User: The target is a DUF3467 domain-containing protein.

Target sequence: MSQSNPDQPNQPDQANAQTTIHISNTEAYRDGYANSVQVRMSVWDFQLVFGTMRQDSADAVTLQNFQGVYLSPQQAKALWNVLGNNLAQYEATFGQLTLEPQPPGKIQIIPIPQPGGPVN

Starting minibinder: GEEYVVRSRDPEEIKEAVRIILKLYGVNLDLDVDLERYLVVSIFFFARGRAIWINVTKEPDGSFTLRIRIR

Predicted complex (target, then binder):
């Protein structure tokens, strides 16, 4: 009987253990443009929901969602780090991005989800 | 910039508040999401020359806190 040791099952770092990673797209892969991103957080996951603006009338714009993707909390954190690093490079090259016209004292930083927010 | 805070135990009142507030800025938004399902729902977009941020947090007591910030 070949050596089979319960204490040493097939070890992944033996000479014949390798992992090859292939990258491809599914047939359903499509590129999209989003000008709206929603983040929906549950205890289990983070859902990113991507949408586009659509003009309904002279006075109305509708945000129309076209794709949702669920991430584990760990995957969401990794995405946040990757985006942050890439945005830092972008800003170093092209100048600071302004999402909030903050420096005047009239604009407040709104607290993002805190235990003990306004009670009523 | 302007900030709005609304709190309610009824998620439909939160969705109506979003509609009413954004209409002041020429944006019709129907927040079609099951707010009971999530701890936090956040949306960011540009519309009508404004940066618009919307956050809905489900509080431990089961109420919802809506925060809207418009640049």
């Amino acid at each position: 009987m070949s050596q089979s040791n319960p204490d040493q099952p097939n070890q992944p770092d033996q000479a014949n253990a390798q992992t090859t990673i292939h990258i491809s797209n599914t047939e359903a892969y499509r590129d999209g443009y989003a000008n709206s991103v929603q983040v929906r957080m549950s205890v289990w996951d983070f859902q990113l929901v991507f949408g586009t603006m659509r003009q309904d009338s002279a006075d109305a714009v509708t945000l129309q969602n076209f794709q949702g993707v669920y991430l584990s909390p760990q995957q969401a954190k990794a995405l946040w780090n990757v985006l942050g690093n890439n945005l830092a490079q972008y800003e170093a090259t092209f100048g600071q991005l302004t999402l909030e016209p903050q420096p005047p004292g009239k604009i407040q930083i709104i607290p993002i989800p805190q235990p003990g927010g306004p009670v009523n | 910039g302007e900030e709005y805070v609304v709190r309610s135990r009824d998620p439909e009142e939160i969705k109506e508040a979003v509609r009413i507030i954004l209409k002041l800025y020429g944006v019709n938004l129907d927040l079609d999401v099951d707010l009971e399902r999530y701890l936090v729902v956040s949306i960011f977009f540009f519309a009508r020359g404004r940066a618009i941020w919307i956050n809905v947090t489900k509080e431990p007591d089961g109420s919802f806190t809506l925060r809207i910030r418009i640049r």

Model: All structures and binding outcomes here are computed predictions, not measurements.

User: What does F44V do to the binder?

Model: Predicted binding is essentially unchanged. Position 44, in the binder's second strand, keeps its backbone hydrogen bond to target Val37, a bond that needs no aromatic ring. The binder moves, and its Tyr38 loses a hydrogen bond to target Gln47. The starting design remains the running best.

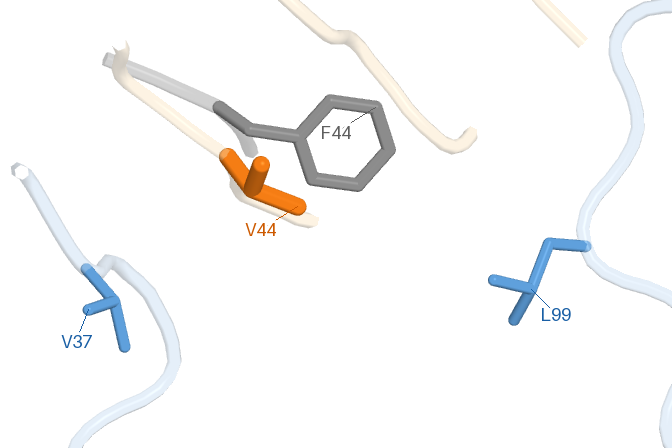
F44V beside target Val37 and Leu99, with the old side chain gray, the new one orange and target residues blue. Dashes in these pictures mark polar contacts in a single prediction; the text follows the consensus of the predictions, so the two can differ.

User: And I43T, next door?

Model: Predicted binding is stronger. Isoleucine only rests against target Gln38, while threonine also hydrogen-bonds to it, so a smaller, polar side chain may suit this neighbor. The binder also repositions, with its Asn28 trading a bond to target Asp59 for backbone pairing with Val61. This becomes the running best.

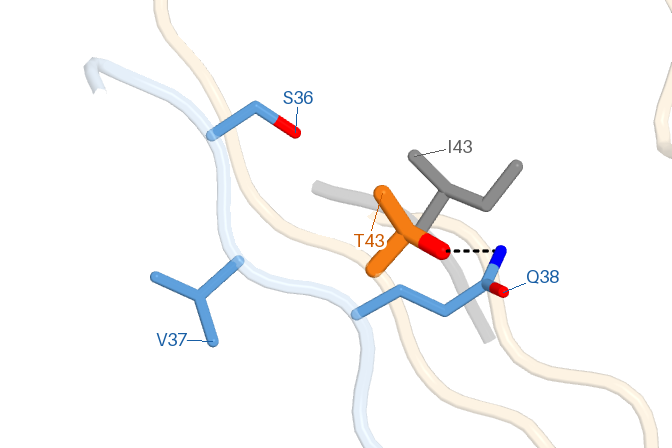
I43T with target Ser36, Val37 and Gln38.

User: How does Y38D fare?

Model: It scores level with the running best and is not kept. The binder's loop tyrosine touches target Arg40 and Met41 and hydrogen-bonds to Gln47; aspartate retains only Arg40. A new salt bridge from binder Arg37 to target Asp45 may offset the loss.

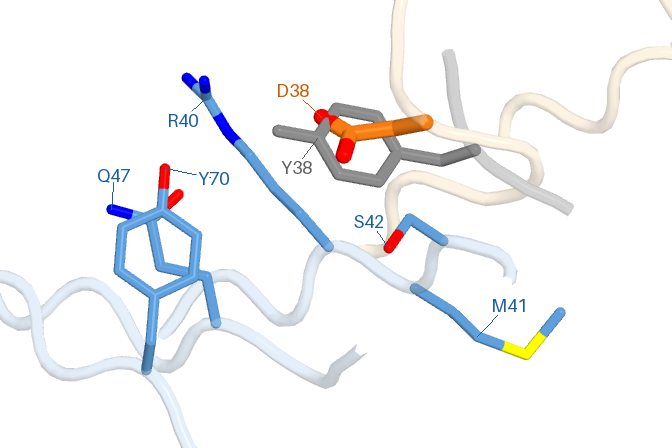
Y38D near target Arg40, Met41 and Gln47.

User: What about R37L, F44K and F45P together?

Model: Predicted binding is far weaker, and they are discarded. No reliable placement emerges for the binder. Beforehand, its Arg37 is peripheral, Phe44 meets target Val37 and Leu99, and Phe45 lies against Ser36, Met53 and Leu63. Proline lacks a backbone NH and could disrupt the strand, but its effect is not isolated.

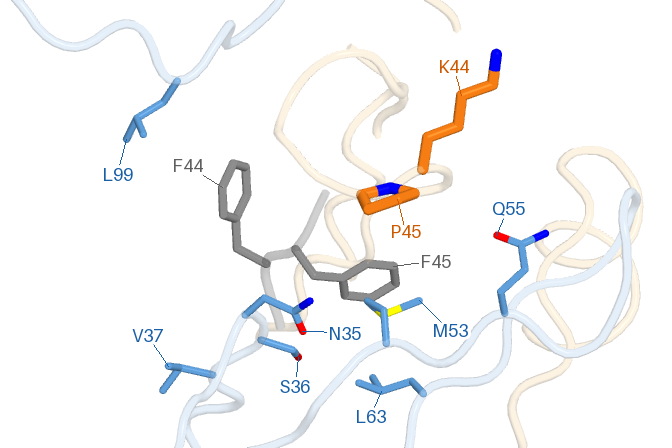
F45P and F44K laid onto the earlier pose, near target Val37, Met53, Leu63 and Leu99.

User: What happens with V5Y, V41T and A51K?

Model: They are predicted to impair binding, so the running best stands. In a shifted arrangement, binder position 5, in the first strand, loses target Ile107 and Gln108, and position 41 keeps Gln38 but loses Arg40. Binder Lys51 gains a hydrogen bond to target Thr98's backbone. The lost contacts may outweigh the gains, though no single mutation can be blamed.

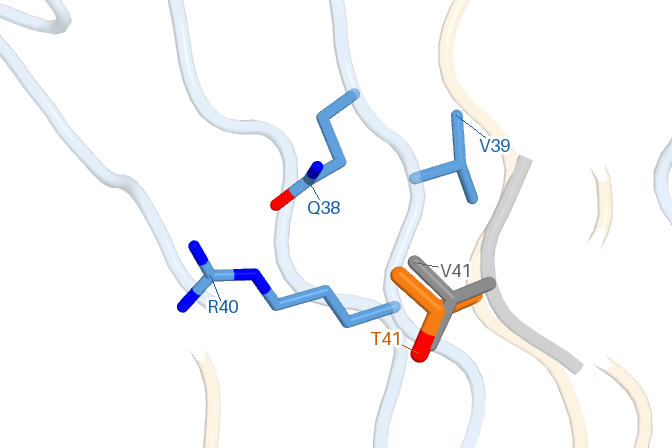
V41T with target Gln38, Val39 and Arg40.

User: And E2A, V5I and R37T?

Model: Predicted binding holds steady, and none is adopted. Like valine, binder Ile5 touches target Ile107 and pairs with Gln108's backbone. Binder positions 2 and 37 only graze the target before and after, so there is probably little to lose.

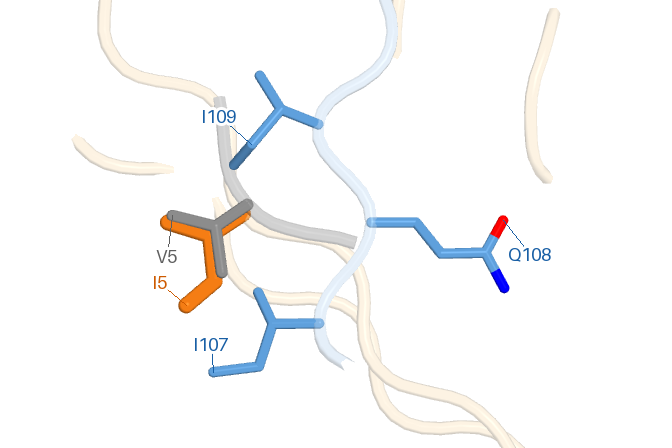
V5I beside target Ile107, Gln108 and Ile109.

User: How do N28T, T43F and F44A compare?

Model: This design scores far below the running best and is dropped. Its bound arrangement is too uncertain to read. The original residues bond to target Val61, Gln38 and Val37, respectively. A bulky ring at binder position 43 could crowd Gln38 while alanine gives up contact with Leu99, but these causes cannot be separated.

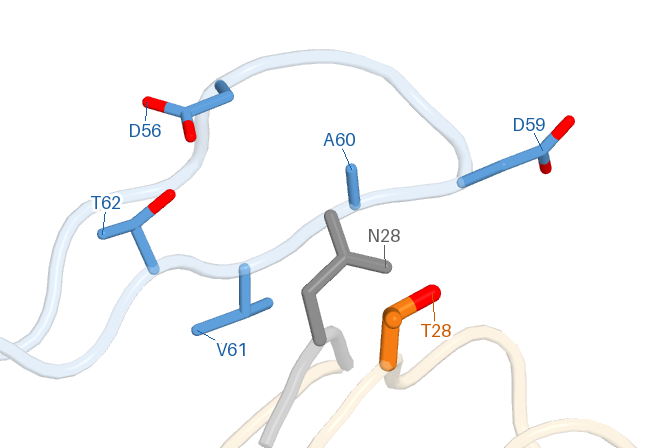
N28T near target Asp56, Val61 and Thr62.

User: What does L39V do?

Model: It makes no real difference to predicted binding and is left out. The shorter strand residue loses target Val43 but keeps Ser42 and the backbone bond to Met41, which may matter more than reach.

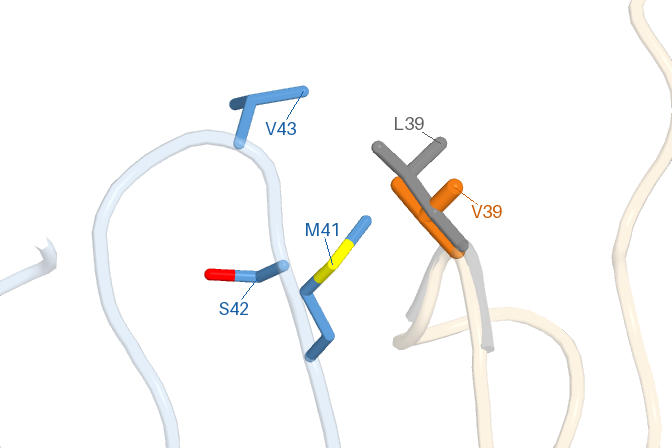
L39V with target Met41, Ser42 and Val43.

User: And E16P?

Model: It scores about the same, leaving the running best in place. Glu16, in the binder's first helix, touches target Pro113, whereas proline makes no lasting contact. That interaction appears dispensable.

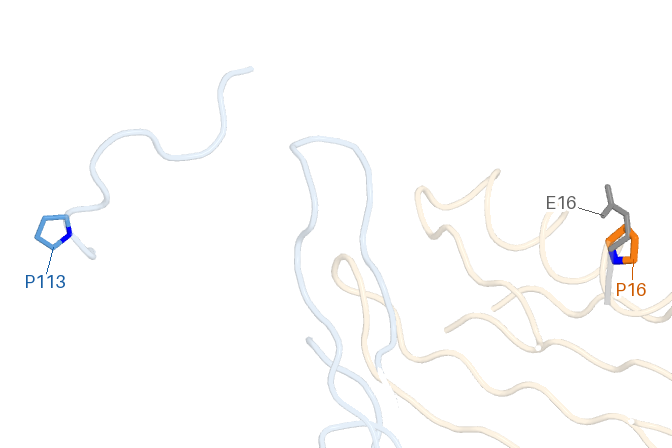
E16P near target Pro113.

User: What about E13I, V41F and F46A?

Model: They are predicted to impair binding severely and are not kept. The complex has no dependable geometry. Previously, binder Glu13 touches target Ile112, Val41 sits against Gln38 and Arg40, and Phe46 brushes Leu99. Crowding at position 41 is plausible, but untested alone.

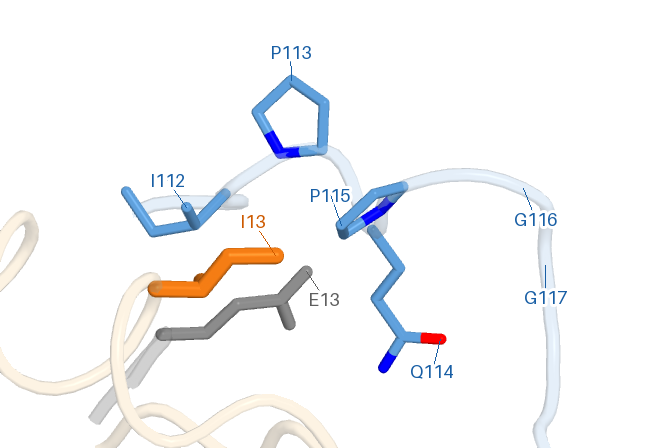
E13I near target Ile112, Pro113 and Gln114.

User: How does R48K fare?

Model: Predicted binding stays level, so arginine remains. In this binder loop, arginine touches target Asp59 and Val61 and hydrogen-bonds to Asp59's backbone. Lysine bonds to Ala58's backbone instead, suggesting either long, positive side chain can serve.

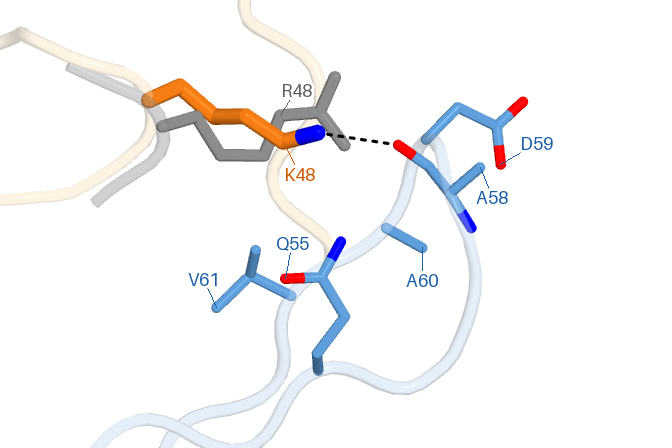
R48K with target Ala58, Asp59 and Val61.

User: And G26V?

Model: The design scores alongside the running best and is set aside. The binder's loop glycine makes a backbone bond to target Val61; valine loses it but leans against Asp59, apparently an even exchange.

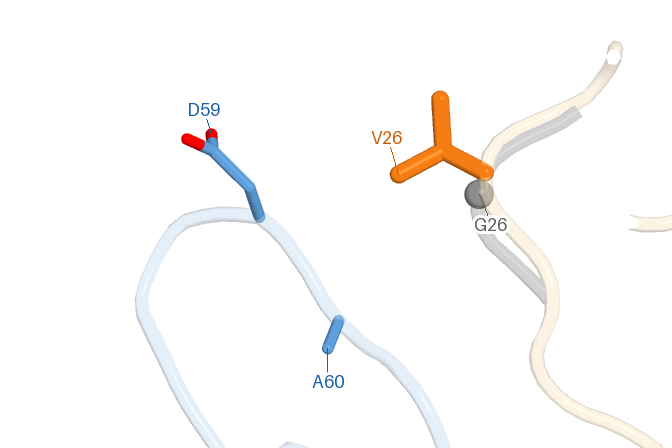
G26V beside target Asp59 and Ala60.

User: What happens with G1D, R37K and F45L?

Model: Predicted binding is weaker, and the running best stays. Binder positions 1 and 37 have only marginal contacts to begin with. At position 45, leucine keeps target Ser36 and Leu63 but loses Met53. Aromatic rings sit well against methionine, making that loss a likely, though unisolated, cause.

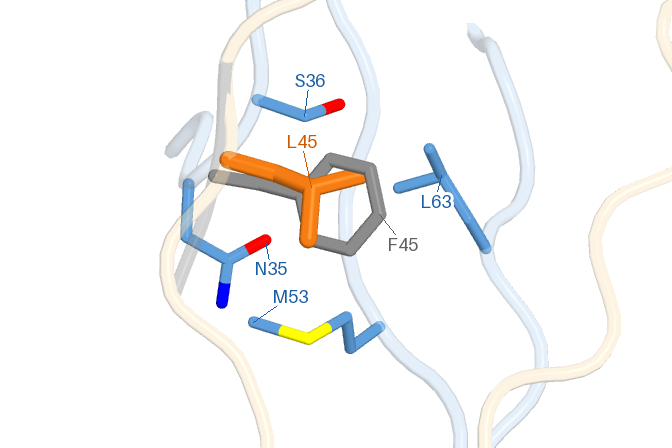
F45L with target Ser36, Met53 and Leu63.

User: What about N28F?

Model: Predicted binding hardly moves, and asparagine stays. The binder loop retains its backbone bond to target Val61, which either side chain allows. Added ring contact with Ala60 and a salt bridge from binder Arg71 to target Glu100 bring no evident benefit.

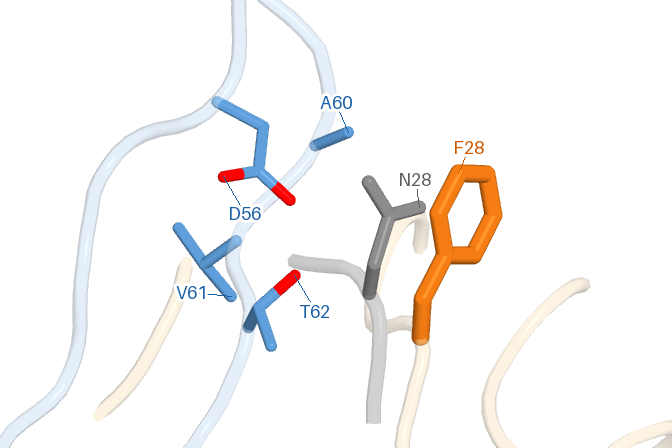
N28F near target Ala60, Val61 and Thr62.

User: And S8G?

Model: It scores much like the running best and is not adopted. Ser8, in the binder's first strand, only skims target Ile112, so glycine's lack of steady contact probably costs little.

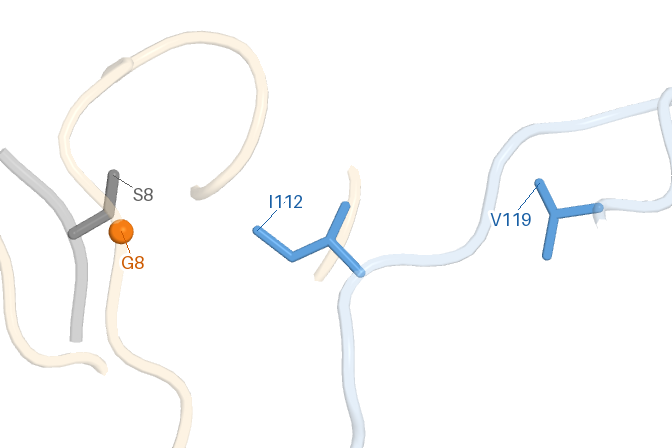
S8G near target Ile112 and Val119.

User: What does F44Q do?

Model: It is predicted to impair binding, so phenylalanine stays. Glutamine loses the backbone bond to target Val37 and scarcely reaches Leu99. The binder shifts, its Thr43 bonding to Val37's backbone instead of Gln38. Since valine is tolerated in the starting design, this spot may need a nonpolar side chain more than a ring.

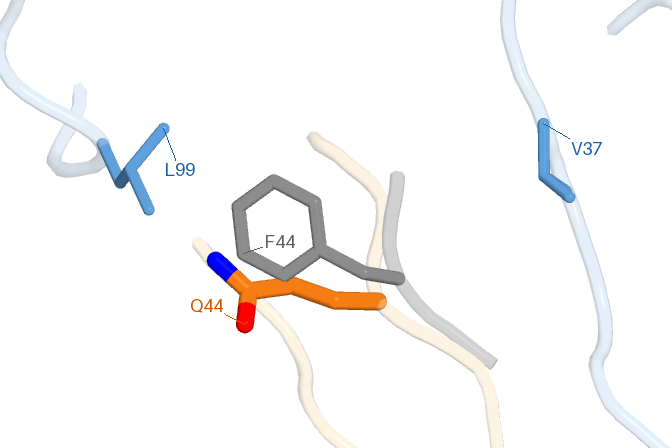
F44Q with target Val37 and Leu99.

User: How about V41I?

Model: It scores above the running best and replaces it. Both binder residues lie against target Gln38 and Arg40, and isoleucine's extra carbon may fit their aliphatic stems more snugly. Binder Asn28 gains bonds to target Asp56 and Leu63, and binder Arg71 a salt bridge to Glu100. Those also appear in designs that do not improve, so they cannot fully explain the gain.

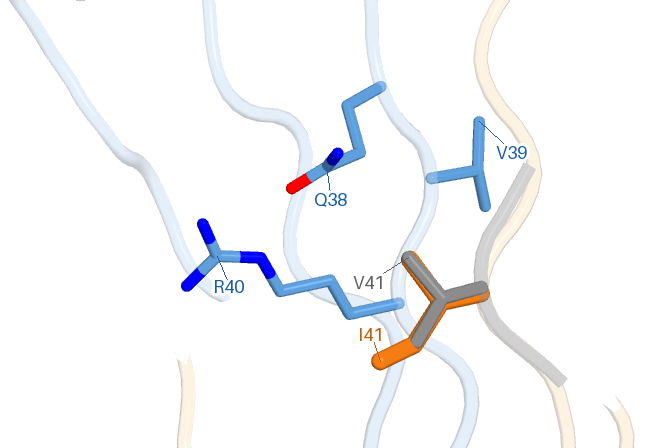
V41I with target Gln38, Val39 and Arg40.

User: And V40R, T43A and F46Y?

Model: Together they are predicted to improve binding, giving a new running best. Binder Arg40 keeps the backbone bond to target Met41 but loses valine's side-chain contact. Binder Ala43 still touches target Gln38, showing that threonine's hydrogen bond is not essential here. Binder Tyr46 stays against target Leu99 and Pro101, loses Glu100 and adds a hydrogen bond to Leu99's backbone. Its hydroxyl may help, but the credit belongs to the set.

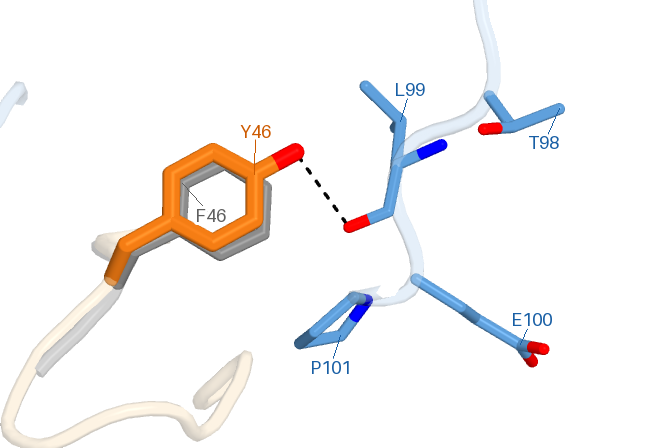
F46Y with target Leu99, Glu100 and Pro101.

User: What does L29A do?

Model: Predicted binding is about the same, and leucine stays. Either binder loop residue touches target Leu63, suggesting a small side chain suffices, although binder Asn28 loses a hydrogen bond to target Thr62.

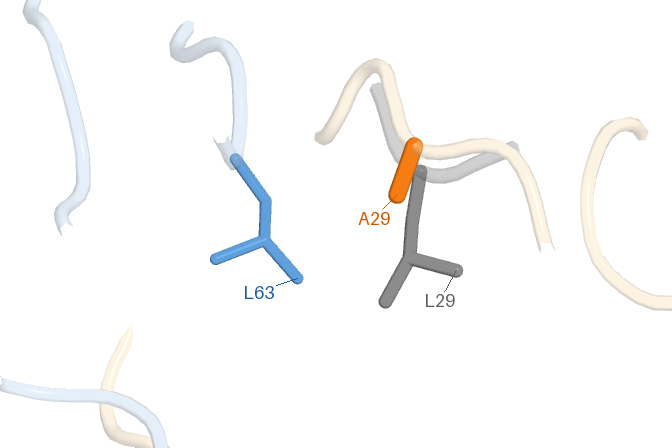
L29A beside target Leu63.

User: Which design is best overall, and what does this target want?

Model: The best carries V40R, V41I, I43A and F46Y. Its predicted binding is far stronger than the starting design's, with a confidently modelled interface.

Final sequence: GEEYVVRSRDPEEIKEAVRIILKLYGVNLDLDVDLERYLRISAFFYARGRAIWINVTKEPDGSFTLRIRIR

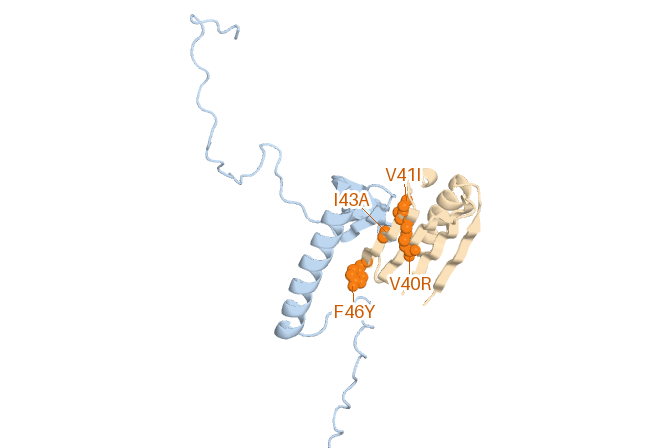
The whole final complex, target pale blue and binder pale orange, with side chains that differ from the start as orange spheres.

The predictions favor a binder strand pairing with the target's backbone at Val39 and Met41, through binder positions 39, 40 and 42. A supporting loop, binder positions 26 to 29, pairs with target Val61 and Leu63 and tolerates varied side chains.

Along the binder strand, they favor isoleucine at 41 against target Gln38 and Arg40, a small residue at 43 beside Gln38, and a nonpolar one at 44 near Leu99. Phenylalanine at 45 appears to suit target Met53, and tyrosine at 46 suits Leu99 and Pro101, though neither is tested alone. Arginine or lysine serves at 48.

The clearest thing to avoid in the binder is glutamine at 44. Proline or leucine at 45, phenylalanine at 41 or 43, and lysine or alanine at 44 are also suspect, but occur only in combinations with weaker predicted binding.